# Shaping a minibinder against a thioredoxin-like protein

Our starting design was an 81-residue minibinder, set against a thioredoxin-like fold domain-containing protein from Ignavibacteria.

Target sequence, possibly a single domain: MTLTLFITDKCPACARVKKQVDDITKKSNDLNLQIENIKDYPQKNLLIVPALYIEDELYAYGDINEKRLLKRIKVKETETAIISKL

Starting binder: SEFYIYLPPNEMDEETKKRKAKEAEKILTKELGLKVKIDVDGNEAYVQIDPPGDADSLSIKDKEKIARRVVKVFKENGLLN

In silico complex, binder last:
């Protein structure tokens, strides 16, 4: 499962969220973190940072709650497991 | 809660950007019933909804709605295309 965090250069909120998601993903072998700068994606109309995606789905803008994120990740893992058995 | 909006490079000077940001600040504060502060510096607009840095005062869905509304107001006043 891949988490993608979009950031920009001078963004204190981005730095806080990056630290949080980096710590979460380091504790799990099943999670991968991609850090992307929105300047590198002009064609996607990405304007709001920090923006955290779980796979291809927007999870949240701005600061995050780690417990809520972990709960959503578990739900997404369950959904993926169900679909793969169909 | 706080986030940033990337402002793609354009021909608008800093004084005009700051004026439009103040206009947006007033509109959003009134519409949302929340204290909204907007500061522009170059290619970034800082958006703060009181209290700053708090992940829990607003739901994820509400933050998404607010962020999208801010972008729409910026487009309507010309701060974004």
């Amino acid at each position: 499962m891949t988490l993608t965090l979009f950031i920009t250069d001078k963004c204190p909120a981005c730095a806080r969220v990056k630290k949080q998601v980096d710590d979460i993903t380091k504790k799990s072998n099943d999670l991968n973190l991609q850090i992307e700068n929105i300047k590198d994606y002009p064609q996607k109309n990405l304007l709001i940072v920090p923006a955290l995606y779980i796979e291809d789905e927007l999870y949240a803008y701005g600061d995050i709650n780690e417990k809520r994120l972990l709960k959503r990740i578990k739900v997404k893992e369950t959904e993926t497991a169900i679909i793969s058995k169909l | 809660s706080e986030f940033y909006i990337y402002l793609p490079p354009n021909e608008m000077d800093e004084e005009t950007k700051k004026r439009k940001a103040k206009e947006a600040e007033k509109i959003l504060t009134k519409e949302l019933g929340l204290k909204v502060k907007i500061d522009v510096d170059g290619n970034e607009a800082y958006v703060q909804i009181d209290p700053p840095g708090d992940a829990d005062s607003l739901s994820i869905k509400d933050k998404e709605k607010i962020a999208r509304r801010v972008v729409k107001v910026f487009k309507e006043n010309g701060l974004l295309n």

All structures and effects here came from computation, not experiment.

The binder's first strand lay along a target loop, with Y4 and Y6 hydrogen-bonding backbone to backbone with target V49 and L47. Binder F3, A67 and V71 gathered around target I48, while the second helix rested on target L58 through Y61. At the edges, binder E2 and D56 formed salt bridges with target R16 and R68, respectively.

Each variant was built on the baseline, the best design up to that point. Edits always refer to binder residues.

## 1. Y4->W + E64->F + L80->M

Our model estimated that these edits diminished binding. W4 kept the tyrosine's contacts, F64 added target A60, and M80 stayed peripheral. Elsewhere, binder Y6, E44 and I60 lost packing against target K39, T8 and A60, respectively, so the larger rings may have disturbed their neighbors.

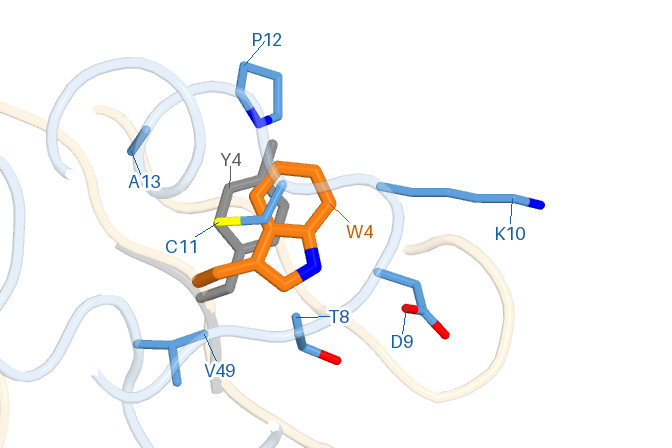
Y4->W beside target C11, P12 and V49, with the old side chain gray, the new one orange and target residues blue. Only one of the repeated predictions is pictured each time, with dashes for its possible hydrogen bonds; the description keeps to bonds found in a majority of the models.

## 2. F3->L + K63->M + L80->F

This combination was predicted to strongly disfavor binding. No reliable complex emerged. Binder F3 had covered target I48, and K63 had hydrogen-bonded to the backbone of target D63. Leucine offers less surface, and methionine cannot make that bond, so either could have mattered.

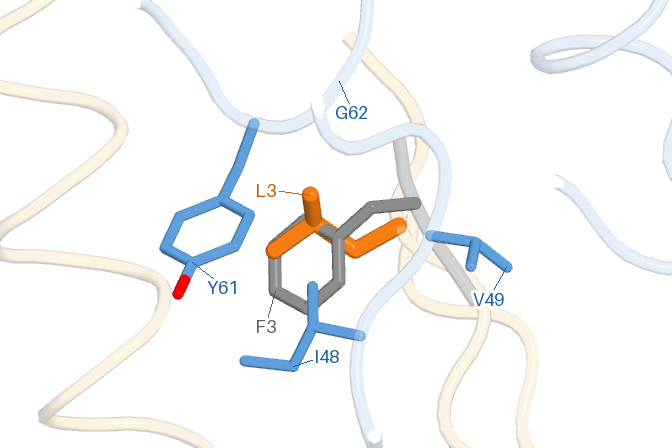
F3->L near target I48, V49 and Y61.

## 3. E44->S + A55->G + E64->P

When these edits were modeled, the complex was destabilized. S44 lost the hydrogen bond to target T8, and G55 let go of target D63 and I64. P64 still touched target L58 and Y61, though proline may have strained the helix. Binder D56 also lost its salt bridge.

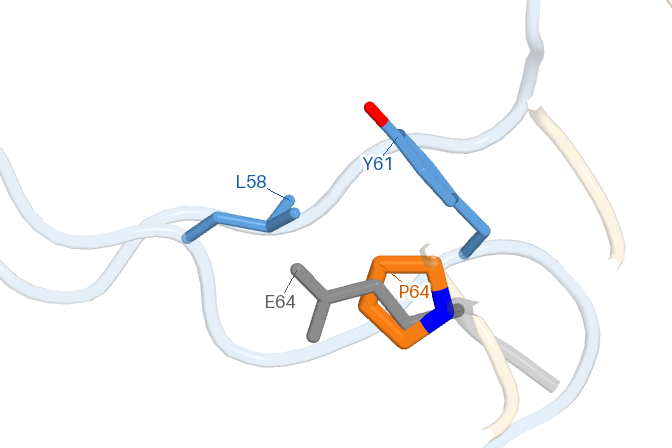
E64->P beside target L58 and Y61.

## 4. Y4->F + K63->I + A67->L

Against the baseline, this variant lost heavily on predicted affinity. The model could not place it with confidence. The edits removed a hydroxyl near target C11, took away lysine's bond to the target backbone and added bulk against target I48 and Y61, with no single cause identifiable.

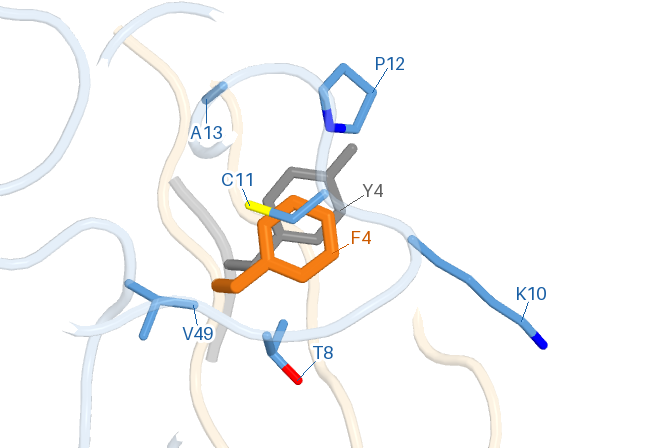
Y4->F near target C11, P12 and V49.

## 5. E2->I + E64->R

We estimated that this pair sharply diminished binding. Its docking was uncertain. Isoleucine could not replace the salt bridge from binder E2 to target R16, and arginine reversed the charge beside target L58 and Y61.

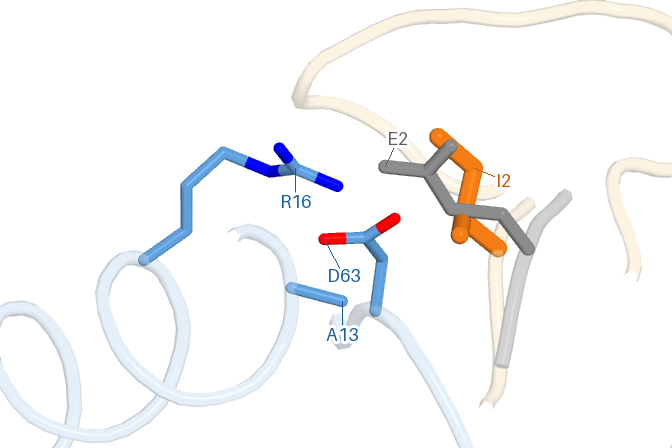
E2->I near target A13, R16 and D63.

## 6. E44->Y + D56->N + L58->K

These edits strongly disfavored binding in the model. No trustworthy arrangement was found. Binder E44 had hydrogen-bonded to target T8, and D56 had paired with target R68. Removing that second acid while placing a lysine nearby plausibly made the loop less welcoming to the target's arginine.

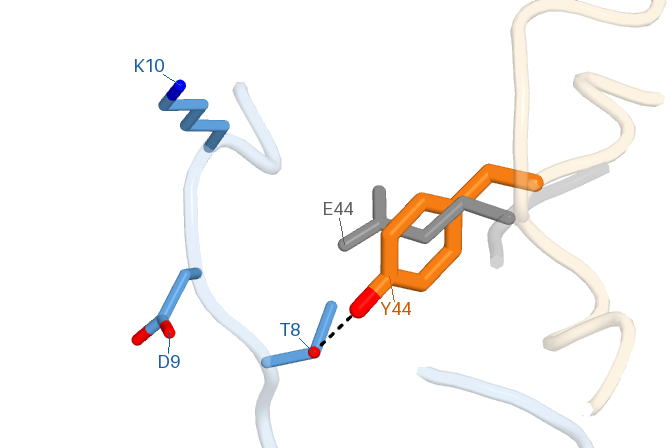
E44->Y near target T8, D9 and K10.

## 7. A55->L + I60->K

When this pair was modeled, the complex was greatly destabilized. Its geometry was left unresolved. Leucine may have crowded the spot where binder A55 met target D63 and I64, while lysine put a charge where I60 had rested on target Y59 and A60.

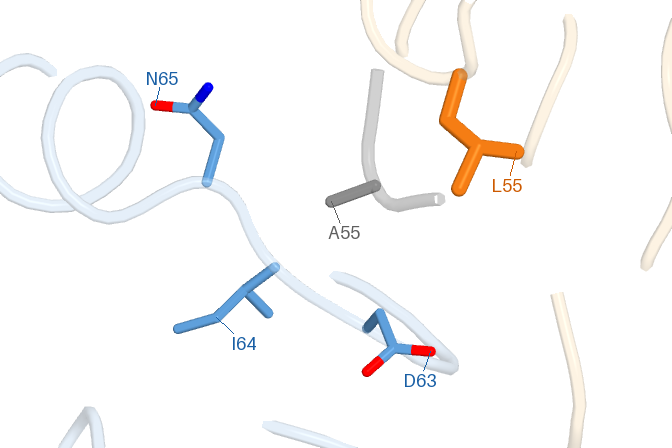
A55->L near target D63, I64 and N65, with the variant laid onto the earlier design's pose.

## 8. F3->A + R68->H

This variant fell far behind the baseline on predicted affinity. It found no dependable position on the target. Binder R68 had only grazed the surface, so stripping the F3 ring from target I48 seemed the likelier cause.

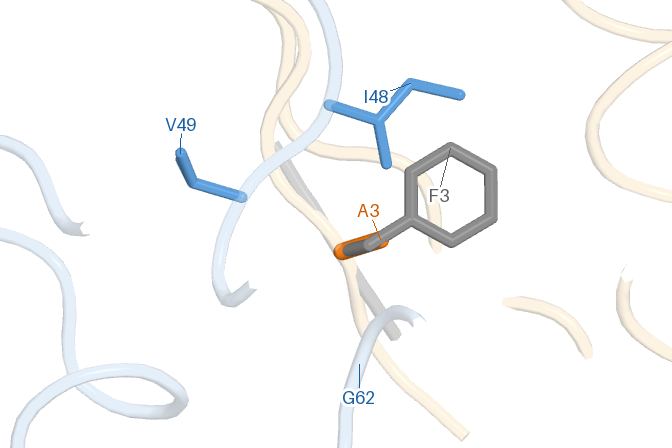
F3->A near target I48, V49 and G62.

## 9. E44->L + K63->T + A67->V

Our model estimated that these edits weakened binding. L44 still touched target T8 but without the hydrogen bond, and T63 lost the bond to target D63. V67 kept alanine's partners. Binder I5 gained contact with target I48, which apparently could not offset those losses and the release of binder A55.

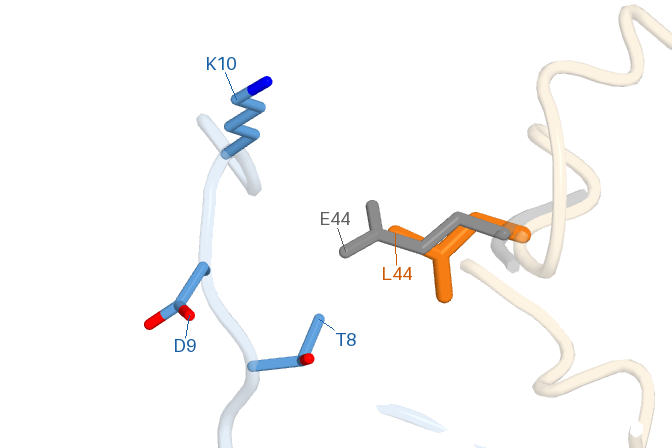
E44->L beside target T8, D9 and K10.

## 10. Y6->K + A55->F + D56->W

This set was predicted to weigh heavily against binding. The model settled on no credible complex. Binder Y6 had spread over target I38, K39 and L47, and the two new rings replaced small residues facing target D63 through N65 and R68, sacrificing a salt bridge.

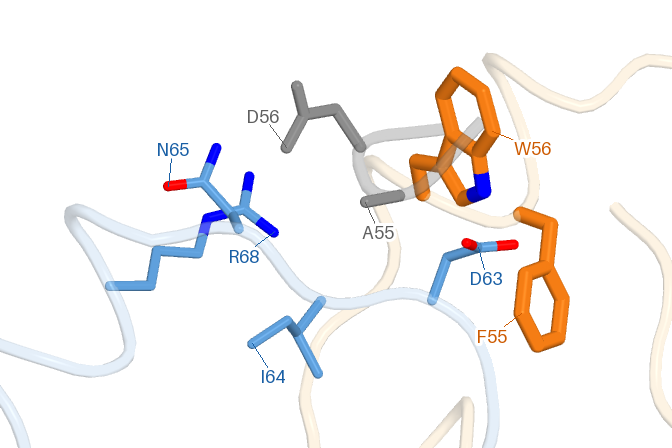
D56->W and A55->F near target D63, I64, N65 and R68, with the variant laid onto the earlier design's pose.

## 11. E2->Q + E15->A + E44->D

When these edits were modeled, the complex was stabilized. Binder E2 had paired with target R16 but sat close to the like-charged target D63. Neutral Q2 hydrogen-bonded to R16 and, through its backbone, to D63, plausibly easing the repulsion.

D44 traded target T8 for a salt bridge with target K10, and A15 lay outside the interface. Binder Y4 gained target T8 and V49 but left P12, Y46 bonded to the backbone of target K10, and Y6 lost target I38 and K39. The credit could not be divided, and all three edits entered the baseline.

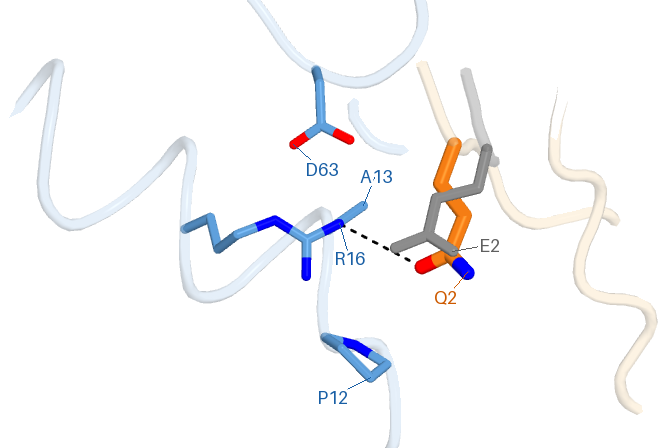
E2->Q beside target A13, R16 and D63.

## 12. Q2->E + D56->Y + R68->V

Against the new baseline, this variant lost on predicted affinity. E2 regained the salt bridge to target R16 but dropped the backbone-to-backbone bond with target D63. Y56 gave up hydrogen bonds to target N65 and R68, and V68 abandoned target Y61, which the binder's arginine had held in the baseline.

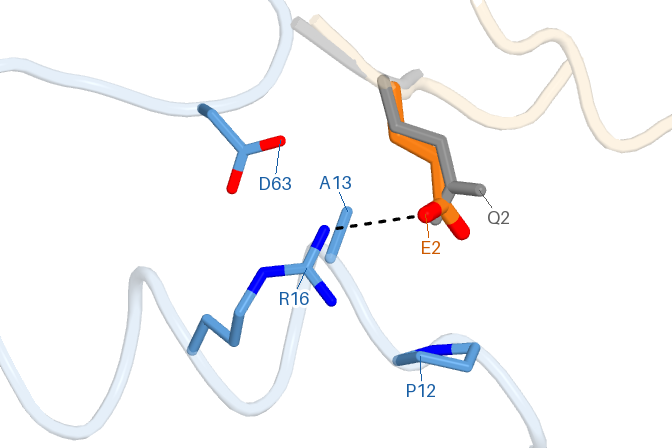
Q2->E beside target A13, R16 and D63.

## 13. K30->R + D50->T + A67->L

We estimated that these edits diminished binding. Binder positions 30 and 50 stayed clear of the target, and L67 kept target I48 and Y61. Despite some new contacts at the binder's N-terminus, V71 lost target I48 and binder R68 lost its bond to target Y61. Leucine may have wedged the helix away.

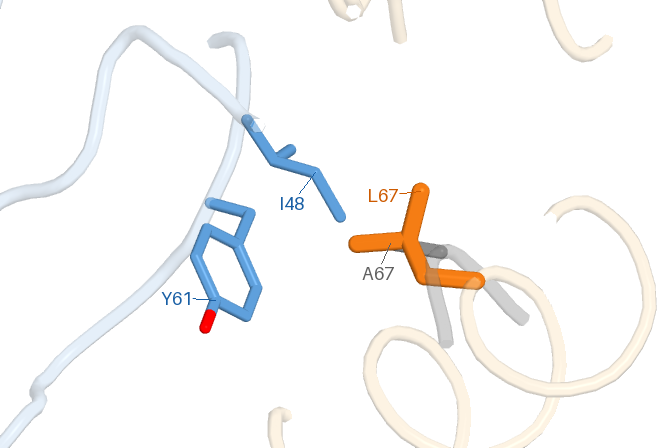
A67->L beside target I48 and Y61.

## 14. Y6->K + S59->Q + A67->V

This combination disfavored binding in the model. K6 preserved the backbone bond to target L47, and Q59 remained marginal. V67 kept alanine's contacts, but binder V71 and R68 suffered the same losses as with leucine, again suggesting little spare room at position 67.

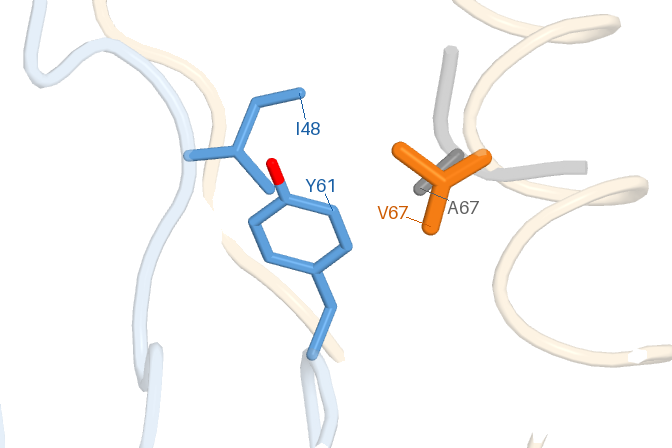
A67->V beside target I48 and Y61.

## 15. Q2->L + S59->W + R68->W

When these edits were modeled, the complex was severely destabilized. No convincing placement emerged. Leucine could not reproduce the bond from binder Q2 to target R16, and tryptophans replaced both the arginine holding target Y61 and a small serine near target R68.

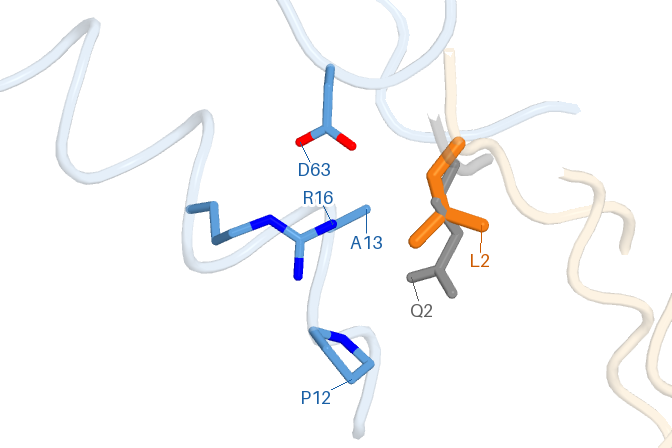
Q2->L near target A13, R16 and D63.

## 16. Q2->A + A15->E + D56->S

This variant trailed the baseline by a wide margin on predicted affinity. A2 lost the hydrogen bonds to target R16 and D63. S56 kept its backbone bond to target R68 but released target N65, while E15 made no lasting contact. Weakening both polar edges probably outweighed new packing along the binder's first strand.

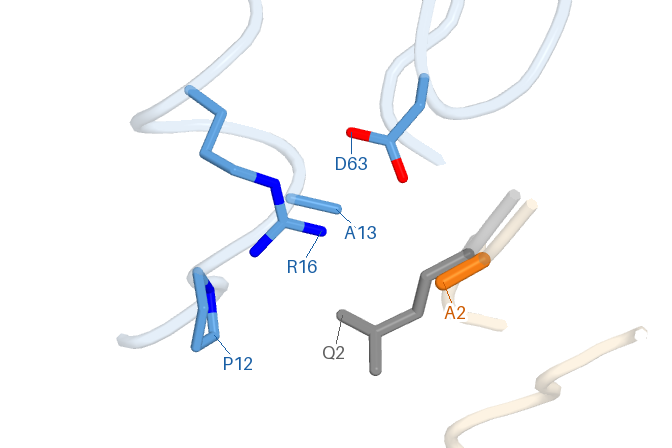
Q2->A beside target A13, R16 and D63.

## 17. I5->W + S59->R + V71->I

Our model estimated that these edits greatly reduced binding. W5, previously a glancing contact, pressed on target I48, as did I71, while R59 stayed marginal. The binder shifted, breaking backbone bonds from Q2 to target D63 and from Y6 to target L47. Added bulk may have pried the strand loose.

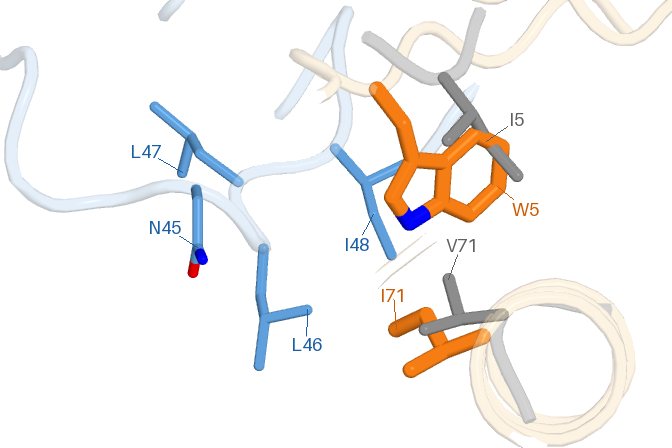
I5->W and V71->I beside target L47 and I48.

## 18. D56->E + S59->W

This pair was predicted to strongly disfavor binding. E56 formed a salt bridge with target R68 but gave up aspartate's hydrogen bonds, and W59 found no stable partner. Binder L58 lost its backbone bond to target R68, and I60 left target Y59 and A60, suggesting that the loop had been displaced.

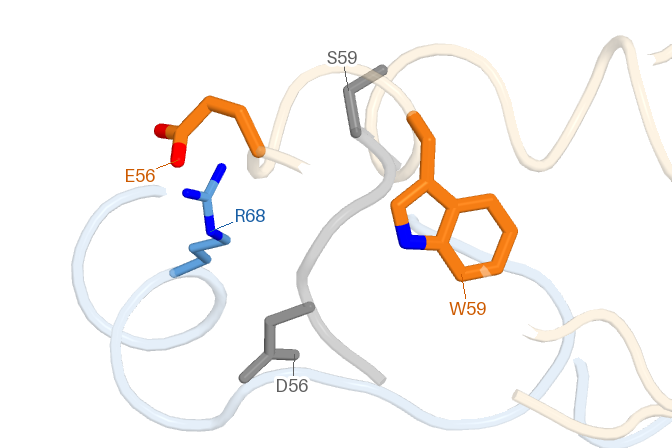
D56->E and S59->W near target R68, with the old binder laid onto the new pose.

## 19. I5->V + P9->I

When this pair was modeled, the complex was greatly stabilized. V5 only brushed target L47, and position 9 stayed out of contact, so direct interactions did not explain the gain. The binder shifted: Y4 exchanged target T8 and V49 packing for P12 and A13, Y6 recovered target I38, and Y46 lost its bond to target K10. A smaller side chain and the removal of proline may have let the strand settle differently. Both edits were kept.

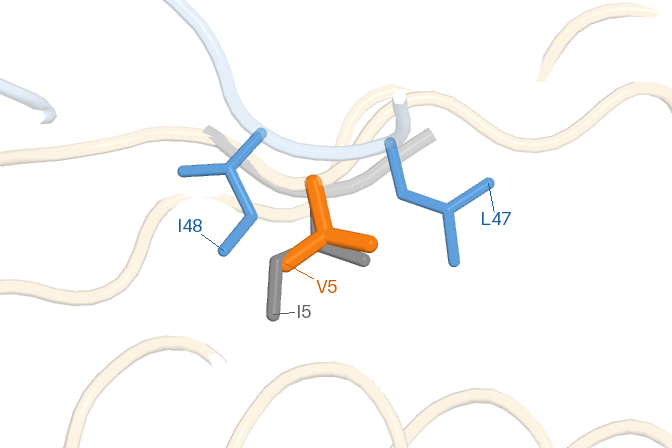
I5->V beside target L47 and I48.

## What this target wants

The best design carried E2->Q + I5->V + P9->I + E15->A + E44->D. It was predicted to bind far better than the start, with a confidently modeled interface.

Final binder: SQFYVYLPINEMDEATKKRKAKEAEKILTKELGLKVKIDVDGNDAYVQIDPPGDADSLSIKDKEKIARRVVKVFKENGLLN

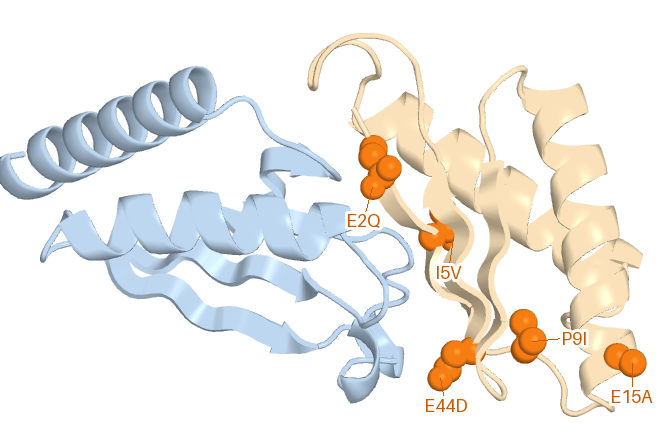
The whole final complex, with the target pale blue, the binder pale orange and side chains that differ from the start as orange spheres.

Because edits came in groups, each preference is an inference. The predictions favor a binder strand hydrogen-bonded to the backbone of target L47 and V49. Along it, they favor F3 on target I48, Y4 on target C11 through A13, Y6 on target I38 and K39, and a compact residue at position 5. Position 2 seems to need a neutral, polar side chain between target R16 and D63.

Acids suit the target's basic patches. In the final model, binder D39 paired with target K10, D44 with target K39 and D56 with target R68, while Y46 lay across target T8 through K10. The second helix favors hydrophobic I60 on target L58 and Y61, polar K63 and E64 bonding to target Y61, and small A67 on target I48. Alanine also suits binder position 55, against target I64.

The predictions argue against shrinking binder F3, making position 2 hydrophobic, replacing D56, or adding bulk at positions 5, 55, 59 and 67. Above all, they favor side chains that leave the backbone pairing undisturbed.